# Designing a minibinder for a PqqD family protein

Target, a PqqD family protein from the FCB group: MQEIIFRRDPGMVFREIAGETILVPISRNADETDSIFVLNETGARFWNSIDGVRSIYEIAVTFVEEFQVDIDTVLADLEEYAEELLAAGAIHRVLEAEGSPGN

Starting design, a 90-residue minibinder: MKKLSKKELKKILSKFDPKALELAKKIFKKHPEYAQEYVDIIEESYEEYGEEIAAKRARLIFAYLISKVFKPLYEEFKEYLGNVKIKYIN

Predicted structure:
């Protein structure tokens, strides 16, 4: 789990509006209920750290340095955020094969 | 650069309930900084994905703004906006 690399969904709207960060998925069918996800400050920072290159552990290390909290607590929080973002379709796992497209 | 005029933005907003346009004017008069942020998102969506997706995102983000600024009206109004769910991830 902790070595998983995530990338953002390219069709997800990520914007700061009204002092909050929102994620809006693209829906092509009217028969689905659309949801807007509002991230708290920690969640917004996590989203901004997702770059398709760093693992969740590497991101967690940056949180440990800023918040002076143990790594296991941060990892648990970020894994829960990642599960929510995965369920929303906002992020995807990067298979190890192509984080480096090879040029 | 393809910025949306006020006329074009009003046209996109009129795709949903006419009462929504009136409420949008009240929200953006109270919070003019939200108006620019909202328009920027819609213009980007229009440029990248076209009018249909921009209108859908305009509806969704507007539902969020109602829920934040006028929460009691959001519950009354959400059916006009397609029953958008607002989920906080904590």
């Amino acid at each position: 789990m902790q070595e998983i690399i995530f990338r953002r969904d390219p069709g997800m709207v990520f914007r700061e509006i009204a002092g909050e960060t929102i994620l809006v998925p693209i829906s092509r069918n009217a028969d689905e209920t659309d949801s807007i996800f509002v991230l708290n400050e920690t969640g917004a920072r996590f989203w901004n750290s997702i770059d398709g290159v760093r693992s969740i552990y590497e991101i967690a290390v940056t949180f440990v340095e800023e918040f002076q909290v143990d790594i296991d607590t941060v990892l648990a929080d970020l894994e829960e955020y990642a599960e929510e973002l995965l369920a929303a379709g906002a992020i995807h796992r990067v298979l190890e094969a192509e984080g480096s497209p090879g040029n | 650069m393809k910025k949306l005029s006020k006329k074009e933005l009003k046209k996109i907003l009129s795709k949903f309930d006419p009462k929504a346009l009136e409420l949008a004017k009240k929200i953006f008069k109270k919070h003019p900084e939200y108006a620019q942020e909202y328009v920027d998102i819609i213009e980007e969506s229009y440029e990248e994905y076209g009018e249909e997706i921009a209108a859908k995102r305009a509806r969704l983000i507007f539902a969020y703004l109602i829920s934040k600024v006028f929460k009691p009206l959001y519950e009354e109004f959400k059916e006009y906006l397609g029953n958008v769910k607002i989920k906080y991830i904590n």

The site is mostly strand and loop. On the target, Ile17, Ile22, Val24, Ile26, Ile36 and Val38 offer a nonpolar surface, with charged Arg15, Glu20 and Asp34 alongside. The starting binder lays its third and fourth helices across this surface, and its C-terminal strand pairs with the target backbone at Asp34, Ile36 and Val38.

All structures and binding outcomes here come from computation, not from measurement. Each candidate is built on and compared with the working design, the best one up to that point. Mutations always refer to the binder.

## D40E

With D40E in place, the target is predicted to be engaged about as well as by the starting design. Binder position 40, in the third helix, makes no lasting contact as either Asp or Glu. The mutation keeps the charge and adds only a little length, and it is not retained.

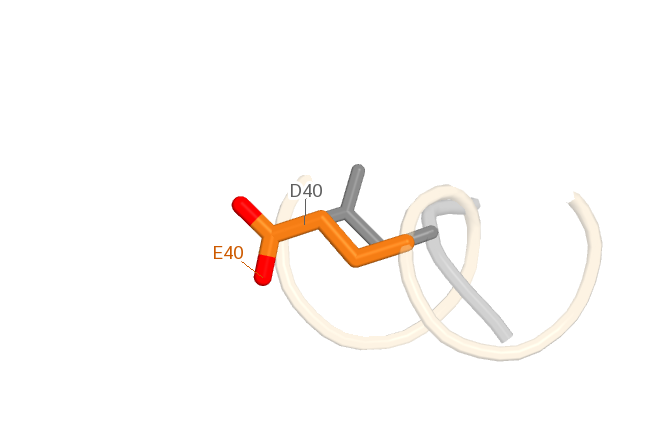
D40E is shown with the old side chain gray and the new one orange; target residues, blue in these close-ups, are too distant to appear here. These views use one predicted model apiece and draw its polar contacts as dashes; the discussion ignores those that don't recur across predictions.

## E44Q

Under E44Q, predicted affinity holds about steady. Binder Glu44, in the third helix, forms a salt bridge with target Arg15, which neutral Gln only grazes. Binder Glu48 picks up the bridge instead, which may explain the tolerance. Binder Arg57 also ends up near the like charge of target Arg15. The working design keeps Glu44.

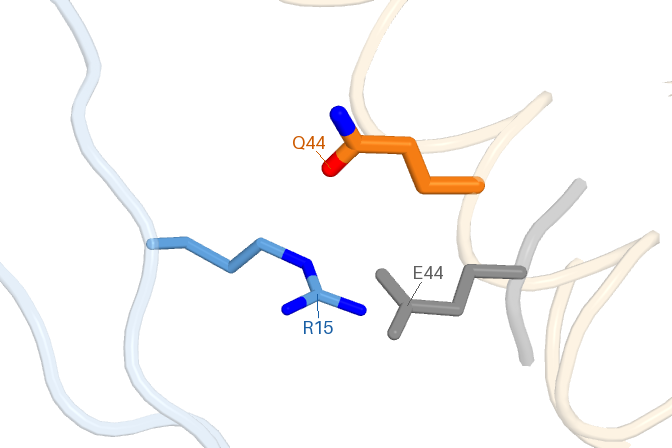
E44Q is shown with target Arg15.

## Y49M + K68P + N90Q

Upon Y49M + K68P + N90Q, the modelled complex forms less readily, and the candidate is dropped. No reliable binding arrangement emerges, so new contacts cannot be read. Beforehand, binder Tyr49 rests on target Ile26 and hydrogen-bonds to the target's Pro10 backbone, binder Lys68 forms a salt bridge with target Glu20, and terminal Asn90 hardly reaches the target. Proline at 68 lacks the amide hydrogen a helix needs and could distort the fourth helix, but the three effects cannot be separated.

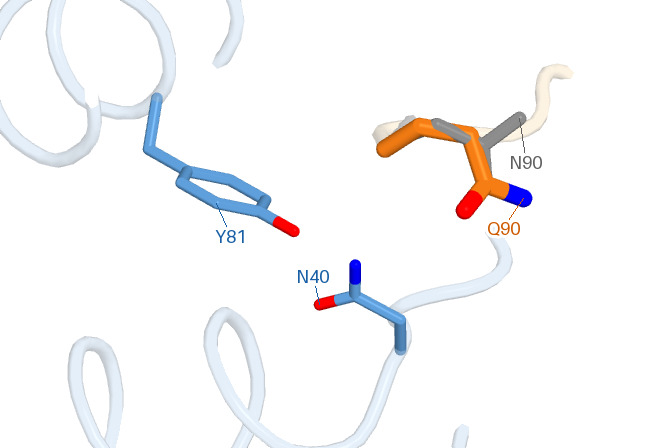
N90Q is shown with target Asn40 and Tyr81.

## E37T + Y38F

The likely effect of E37T + Y38F is that binding gets stronger. Both sit in the third helix. Binder Glu37 lies against target Ile17 and hydrogen-bonds to the target's Ala18 backbone; Thr gives up that bond and packs against target Arg15 and Ile17. Binder Tyr38 only brushes target Ile17, and Phe has no persistent contact. Nearby, binder Tyr34 now reaches target Ile17 too.

A small, uncharged residue may suit this partly nonpolar spot better than a carboxylate, though Y38F could contribute from within the binder. Both mutations enter the working design.

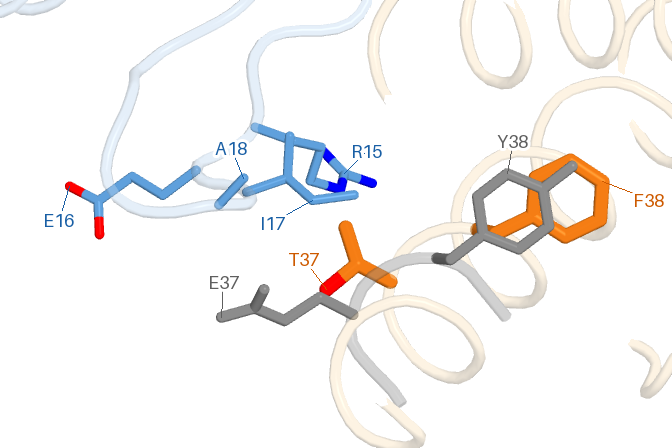
E37T and Y38F are shown with target Arg15, Glu16, Ile17 and Ala18.

## Y34D + D40E + I86V

With Y34D + D40E + I86V in place, the target is predicted to be engaged less well than by the working design. Binder Tyr34, in the third helix, covers target Ile17 and Ala18. Asp still touches the former and hydrogen-bonds to the backbone of the latter, but offers much less nonpolar surface. Binder Glu40 again makes no regular contact, and Val86 in the strand meets target Ile36 as Ile did. Since D40E was neutral earlier, the lost ring or the smaller strand residue is the likelier cause. None is kept.

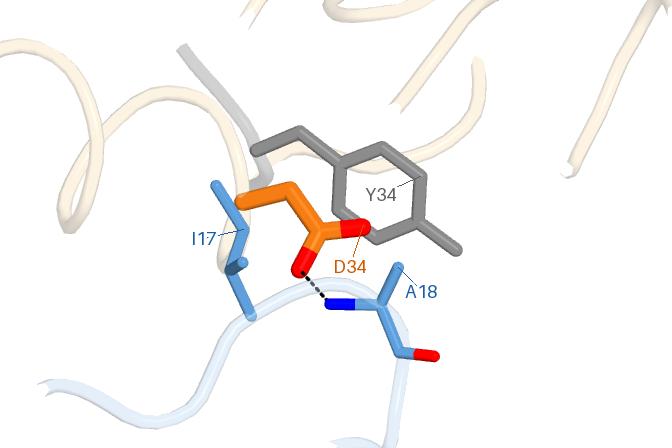
Y34D is shown with target Ile17 and Ala18.

## Y34D + S45A

Under Y34D + S45A, predicted affinity goes down. Binder Asp34 makes the same exchange of ring packing for a backbone hydrogen bond at target Ala18. In the third helix, binder Ala45 gains a contact with target Ile26 that Ser lacked, while binder Ile53 loses its own. A second setback with Y34D suggests that a charge is a poor substitute for the ring, though the mutation is not isolated. The pair is discarded.

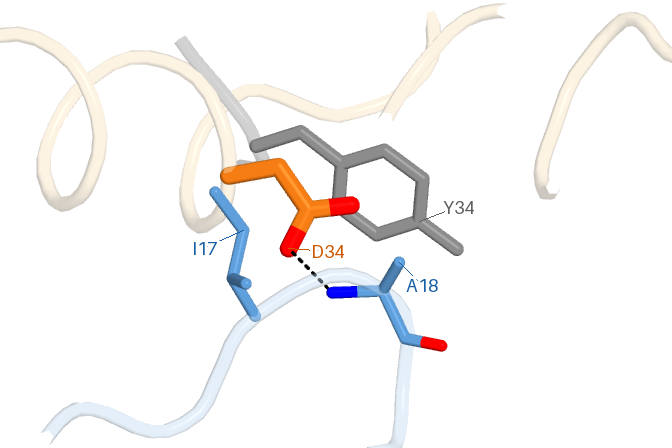
Y34D is shown beside target Ile17 and Ala18.

## I53Q + L60K

Upon I53Q + L60K, the modelled complex forms far less readily. Both mutations put polar side chains on the fourth helix's binding face. Binder Ile53 packs against target Ile26, which Gln scarcely touches. Binder Leu60 nestles among target Val24, Pro25, Asp34, Ser35 and Ile36. Lys keeps target Ile36, reaches toward Glu32 and hydrogen-bonds to the Asp34 backbone, but leaves Val24 and Pro25. The polar contacts apparently do not repay the lost hydrophobic packing, and neither mutation is kept.

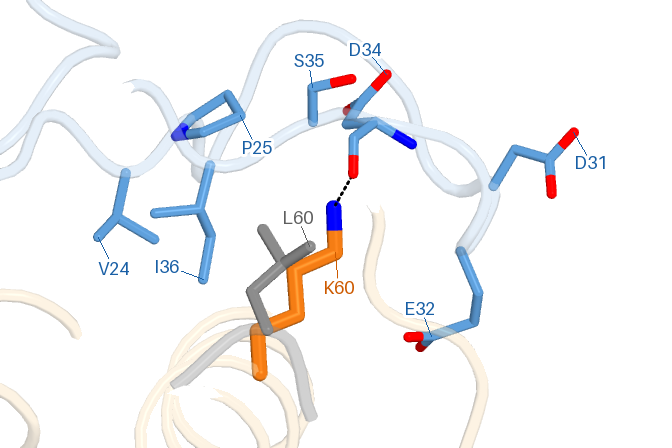
L60K is shown with target Val24, Pro25, Asp31, Glu32, Asp34, Ser35 and Ile36.

## Y49K + I86L

The likely effect of Y49K + I86L is that binding gets much weaker. Binder Tyr49, in the third helix, rests on target Ile26, whereas Lys makes only glancing contact. In the strand, binder Leu86 keeps target Ile36 and adds Val38, yet binder Tyr34 loses its packing on target Ile17 and Ala18. Uncovering target Ile26 is one plausible cost; another is that Leu favors strands less than Ile does. The working design is unchanged.

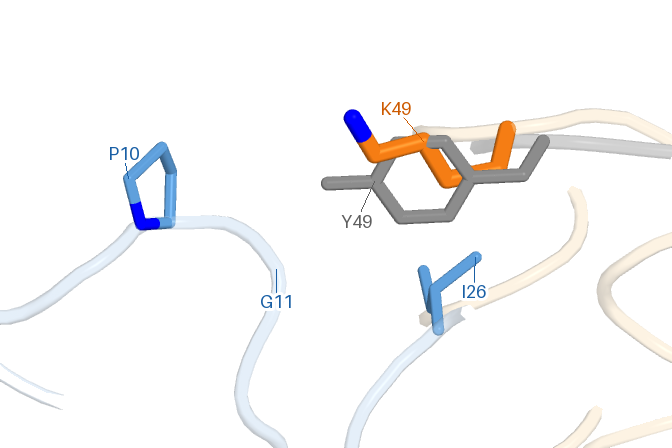
Y49K is shown with target Pro10, Gly11 and Ile26.

## T37I + N83S

With T37I + N83S in place, the target is predicted to be engaged less well. Binder Ile37 retains target Ile17 but loses the contact Thr makes with target Arg15. In the loop before the strand, binder Asn83 lightly touches target Thr33 and Asp34, and Ser has no consistent contact. Thr's small size and hydroxyl may fit the boundary between charged and nonpolar surface better than Ile, although the loop change could be responsible. Both are dropped.

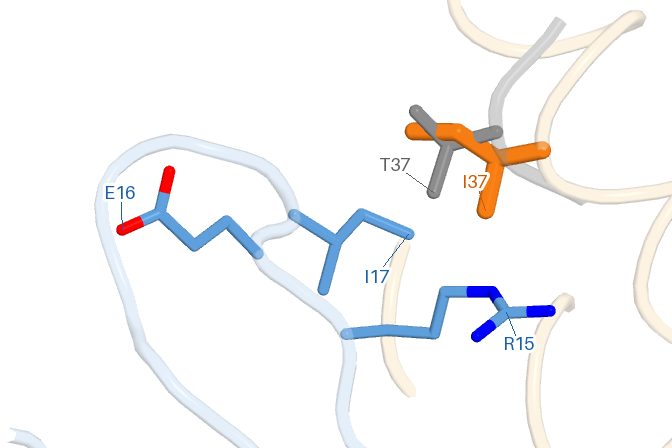
T37I is shown with target Arg15, Glu16 and Ile17.

## K56H + I61V + Y64F

Under K56H + I61V + Y64F, predicted affinity goes up. All three lie in the fourth helix. Binder position 56 only skims the target around Ser27 as either Lys or His. Binder Val61 packs against target Val24, which the larger Ile merely brushed. Binder Phe64 keeps Tyr's packing on target Ile17, Glu20, Ile22, Ile36 and Val38, while giving up the Ala18 contact and hydrogen bonds to Glu20 and the Ile17 backbone.

Those bonds thus appear dispensable here, and a plain ring may sit more comfortably in this largely hydrophobic patch. No single mutation can be credited, and all three join the working design.

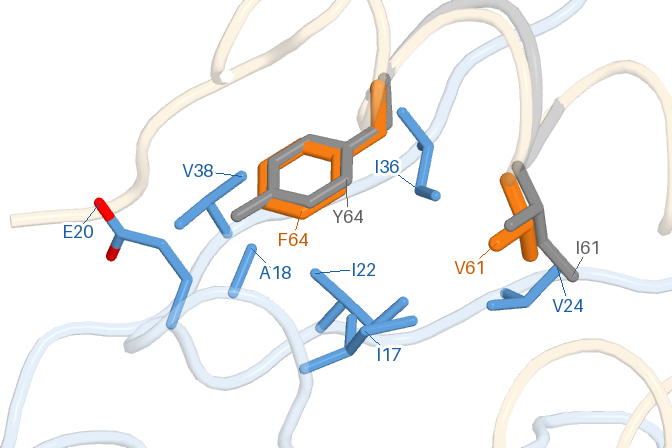
Y64F and I61V are shown with target Ile17, Ala18, Glu20, Ile22, Val24, Ile36 and Val38.

## Y34D + L60K + V61L

Upon Y34D + L60K + V61L, the modelled complex forms far less readily. Binder Asp34 again replaces ring packing on target Ala18 with a backbone hydrogen bond. Binder Lys60 turns toward target Thr33 and Asp34, abandoning Val24, Pro25 and Ile36, and binder Leu61 only grazes target Val24. Neighboring positions thus loosen their hold on the same nonpolar surface, which probably contributes to the large loss. The candidate is set aside.

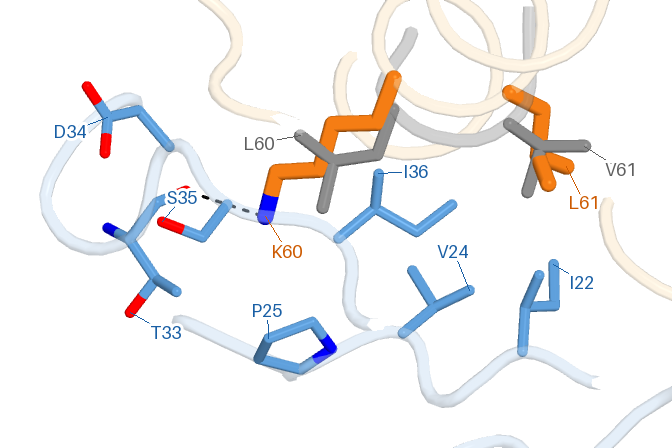
L60K and V61L are shown with target Ile22, Val24, Pro25, Thr33, Asp34, Ser35 and Ile36.

## S45A + L60K

The likely effect of S45A + L60K is that binding gets much weaker. Binder position 45 has no lasting contact before or after. Binder Lys60 stays against target Val24 and Asp34 and hydrogen-bonds to the Pro25 backbone, but loses Ser35 and Ile36. Binder Arg57 gives up its own bond to target Pro25, and binder Arg59 loses its salt bridge with target Asp34. The extra positive charge may be unsettling these neighbors. Neither mutation is retained.

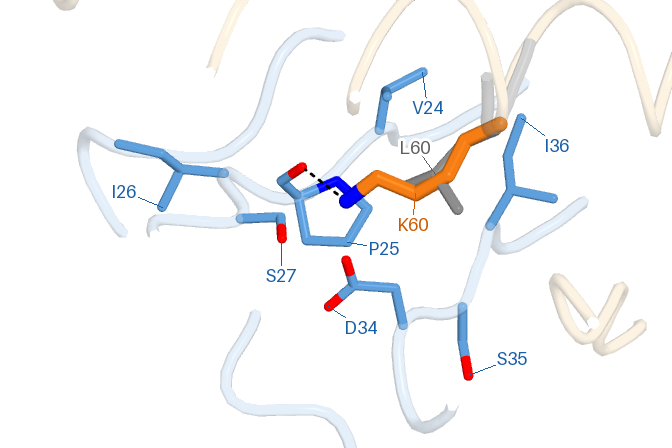
L60K is shown with target Val24, Pro25, Ile26, Ser27, Asp34, Ser35 and Ile36.

## L60K

With L60K alone in place, the target is predicted to be engaged less well. Binder Lys60 preserves most of Leu's contacts, including target Val24, Pro25 and Ile36, and hydrogen-bonds to the target's Pro25 backbone as binder Arg57 lets go of it. Touching the same residues is evidently not enough: the penalty probably comes from placing a charge where branched, nonpolar Leu fits.

The loss is smaller than with S45A added, suggesting that binder Ser45 matters in a way its contacts do not reveal. Leu60 stays.

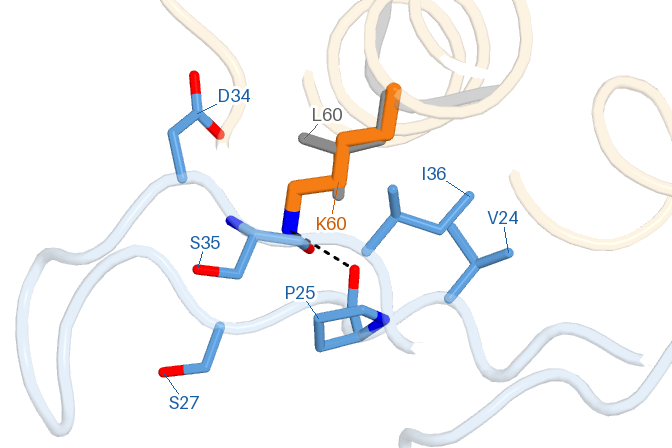
L60K is shown with target Val24, Pro25, Ser27, Asp34, Ser35 and Ile36.

## I53Y + V61Y + Y88M

Under I53Y + V61Y + Y88M, predicted affinity goes down sharply. Binder Tyr53 keeps target Ile26 and Arg28 and adds Ser27. Binder Tyr61 meets target Ile17 instead of Val24, and Met88 in the strand contacts target Val38 as Tyr did. Meanwhile, binder Leu60 loses target Pro25 and Ser35, and binder Thr37 loses target Ile17. Bulky rings on the fourth helix may prevent it from seating closely, though the strand mutation could also cost something. None is carried forward.

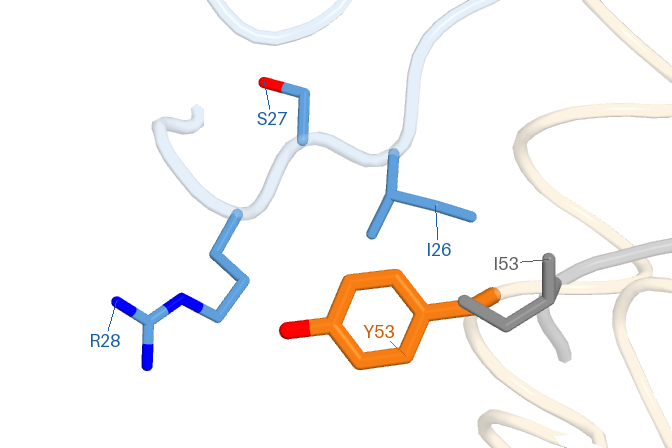
I53Y is shown with target Ile26, Ser27 and Arg28.

## R57Q

Upon R57Q, the modelled complex forms more readily. Binder Arg57, in the fourth helix, stretches across target Val13, Val24 and Ile26 and hydrogen-bonds to the Gly11 and Pro25 backbones. The shorter Gln keeps only the Val24 packing and Pro25 bond from that set, and adds a hydrogen bond to target Arg15. Binder Ser45 now also hydrogen-bonds to target Arg15, and binder Tyr49 gains target Val13.

The gain belongs to this one mutation. A reasonable reading is that it replaces a like charge near target Arg15 with a hydrogen-bond acceptor. R57Q enters the working design.

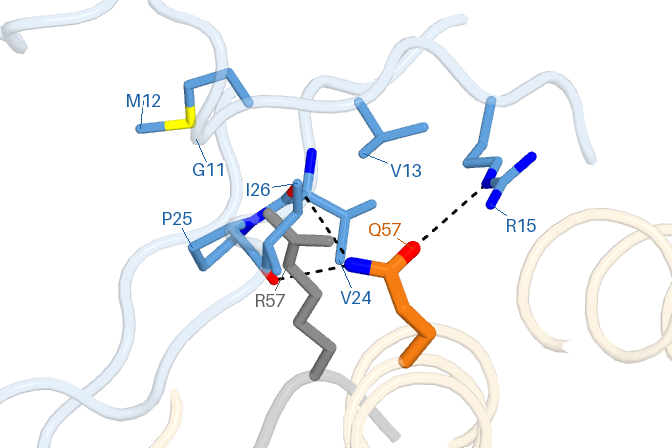
R57Q is shown with target Gly11, Met12, Val13, Arg15, Val24, Pro25 and Ile26.

## Y34D + S45A with Gln57 present

The likely effect of Y34D + S45A on this working design is that binding gets weaker. Binder Asp34 touches target Ala18 as Tyr does, with a smaller, charged side chain. Binder Ala45 lacks the hydroxyl with which Ser now hydrogen-bonds to target Arg15, and hardly touches that residue. The missing bond offers an explanation, but the pair also fared worse before it existed, so Y34D remains suspect. Both are dropped.

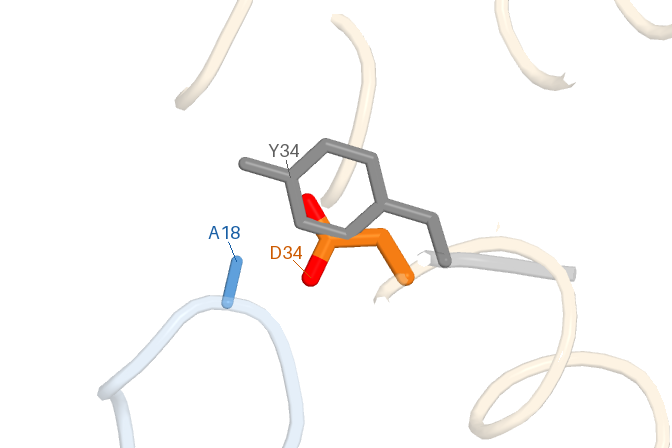
Y34D is shown with target Ala18.

## Q57V + L60I + N90R

With Q57V + L60I + N90R in place, the target is predicted to be engaged less well. Binder Val57 cannot make Gln's hydrogen bonds to target Arg15 and Pro25, and only brushes target Val24 and Ile26. Binder Ile60 retains target Val24, Asp34 and Ile36 but loses Pro25. Terminal binder Arg90 gains a hydrogen bond to target Asn40 involving the backbone, while binder Asn83 loses its backbone pairing with target Asp34. Position 57 may need a polar partner for the target as well as a neutral charge, though the other mutations cloud this inference. None is kept.

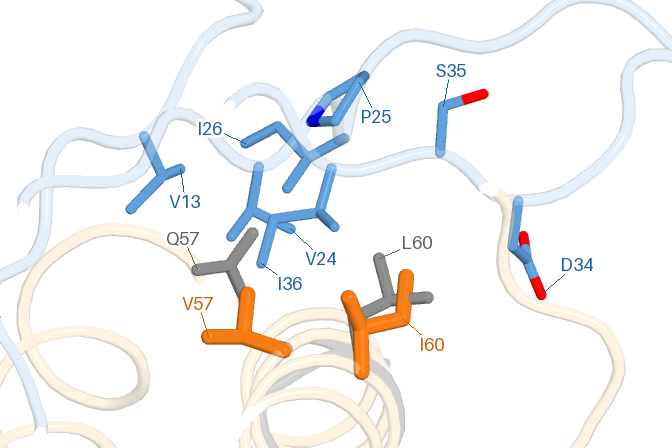
L60I and Q57V are shown with target Val13, Val24, Pro25, Ile26, Asp34, Ser35 and Ile36.

## F64R + K87R

Under F64R + K87R, predicted affinity goes down. Binder Arg64 forms a salt bridge with target Glu20 and lies against target Ile22, Ile36 and Val38, but loses Phe's contact with Ile17. In the strand, binder Arg87 preserves the backbone pairing and the packing on target Phe37, while losing target Ser35. The strand change is conservative, so the likelier cost is exchanging a ring for a charge in a hydrophobic patch. The working design stays as it is.

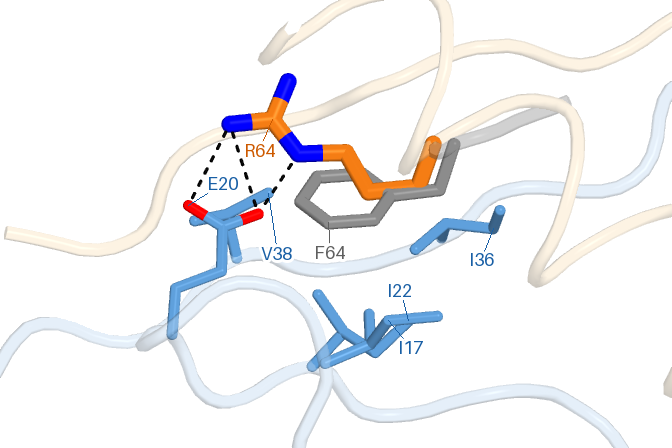
F64R is shown with target Ile17, Glu20, Ile22, Ile36 and Val38.

## The resulting design

The best design overall carries E37T + Y38F + K56H + R57Q + I61V + Y64F. It is predicted to bind far better than the starting design, and its interface is modelled with confidence.

Final sequence: MKKLSKKELKKILSKFDPKALELAKKIFKKHPEYAQTFVDIIEESYEEYGEEIAAHQARLVFAFLISKVFKPLYEEFKEYLGNVKIKYIN

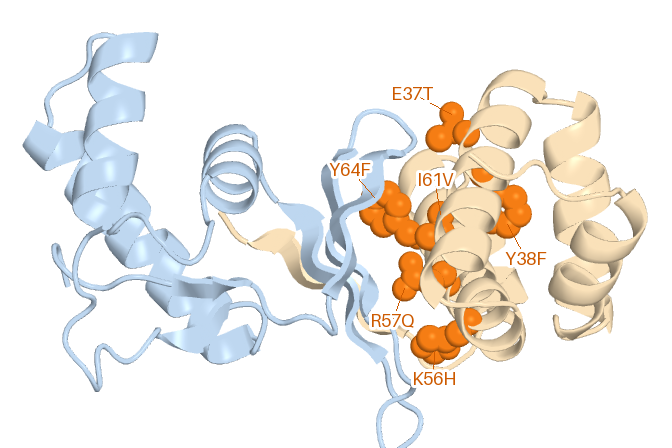
The whole final complex is shown with the target pale blue, the binder pale orange and the side chains that differ from the start as orange spheres.

## What this target wants from a binder

The predictions favor a nonpolar center on the fourth helix: binder Leu60 against target Val24, Pro25 and Ile36, a compact Val61 beside it, and Phe64 over target Ile17, Ile22 and Val38. Binder Tyr49 and Ile53 cover target Ile26, while Tyr34 and a small, uncharged Thr37 meet target Ala18 and Ile17. The binder's strand pairs through Lys85, Lys87 and Ile89 with the target backbone from Asp34 to Val38, an arrangement kept from the start.

Around target Arg15, the predictions favor hydrogen-bond acceptors, notably binder Gln57 and Ser45, plus a nearby carboxylate that can come from Glu44 or Glu48. Binder Arg59 and Lys68 supply salt bridges to target Asp34 and Glu20.

The clearest things to avoid are Lys at binder position 60 and Arg at 57, both tested in isolation. Evidence from combined mutations also argues against charges at binder positions 34, 49 and 64, bulky rings at 53 and 61, and proline in the fourth helix. In these models, a new hydrogen bond or salt bridge seldom makes up for lost nonpolar packing.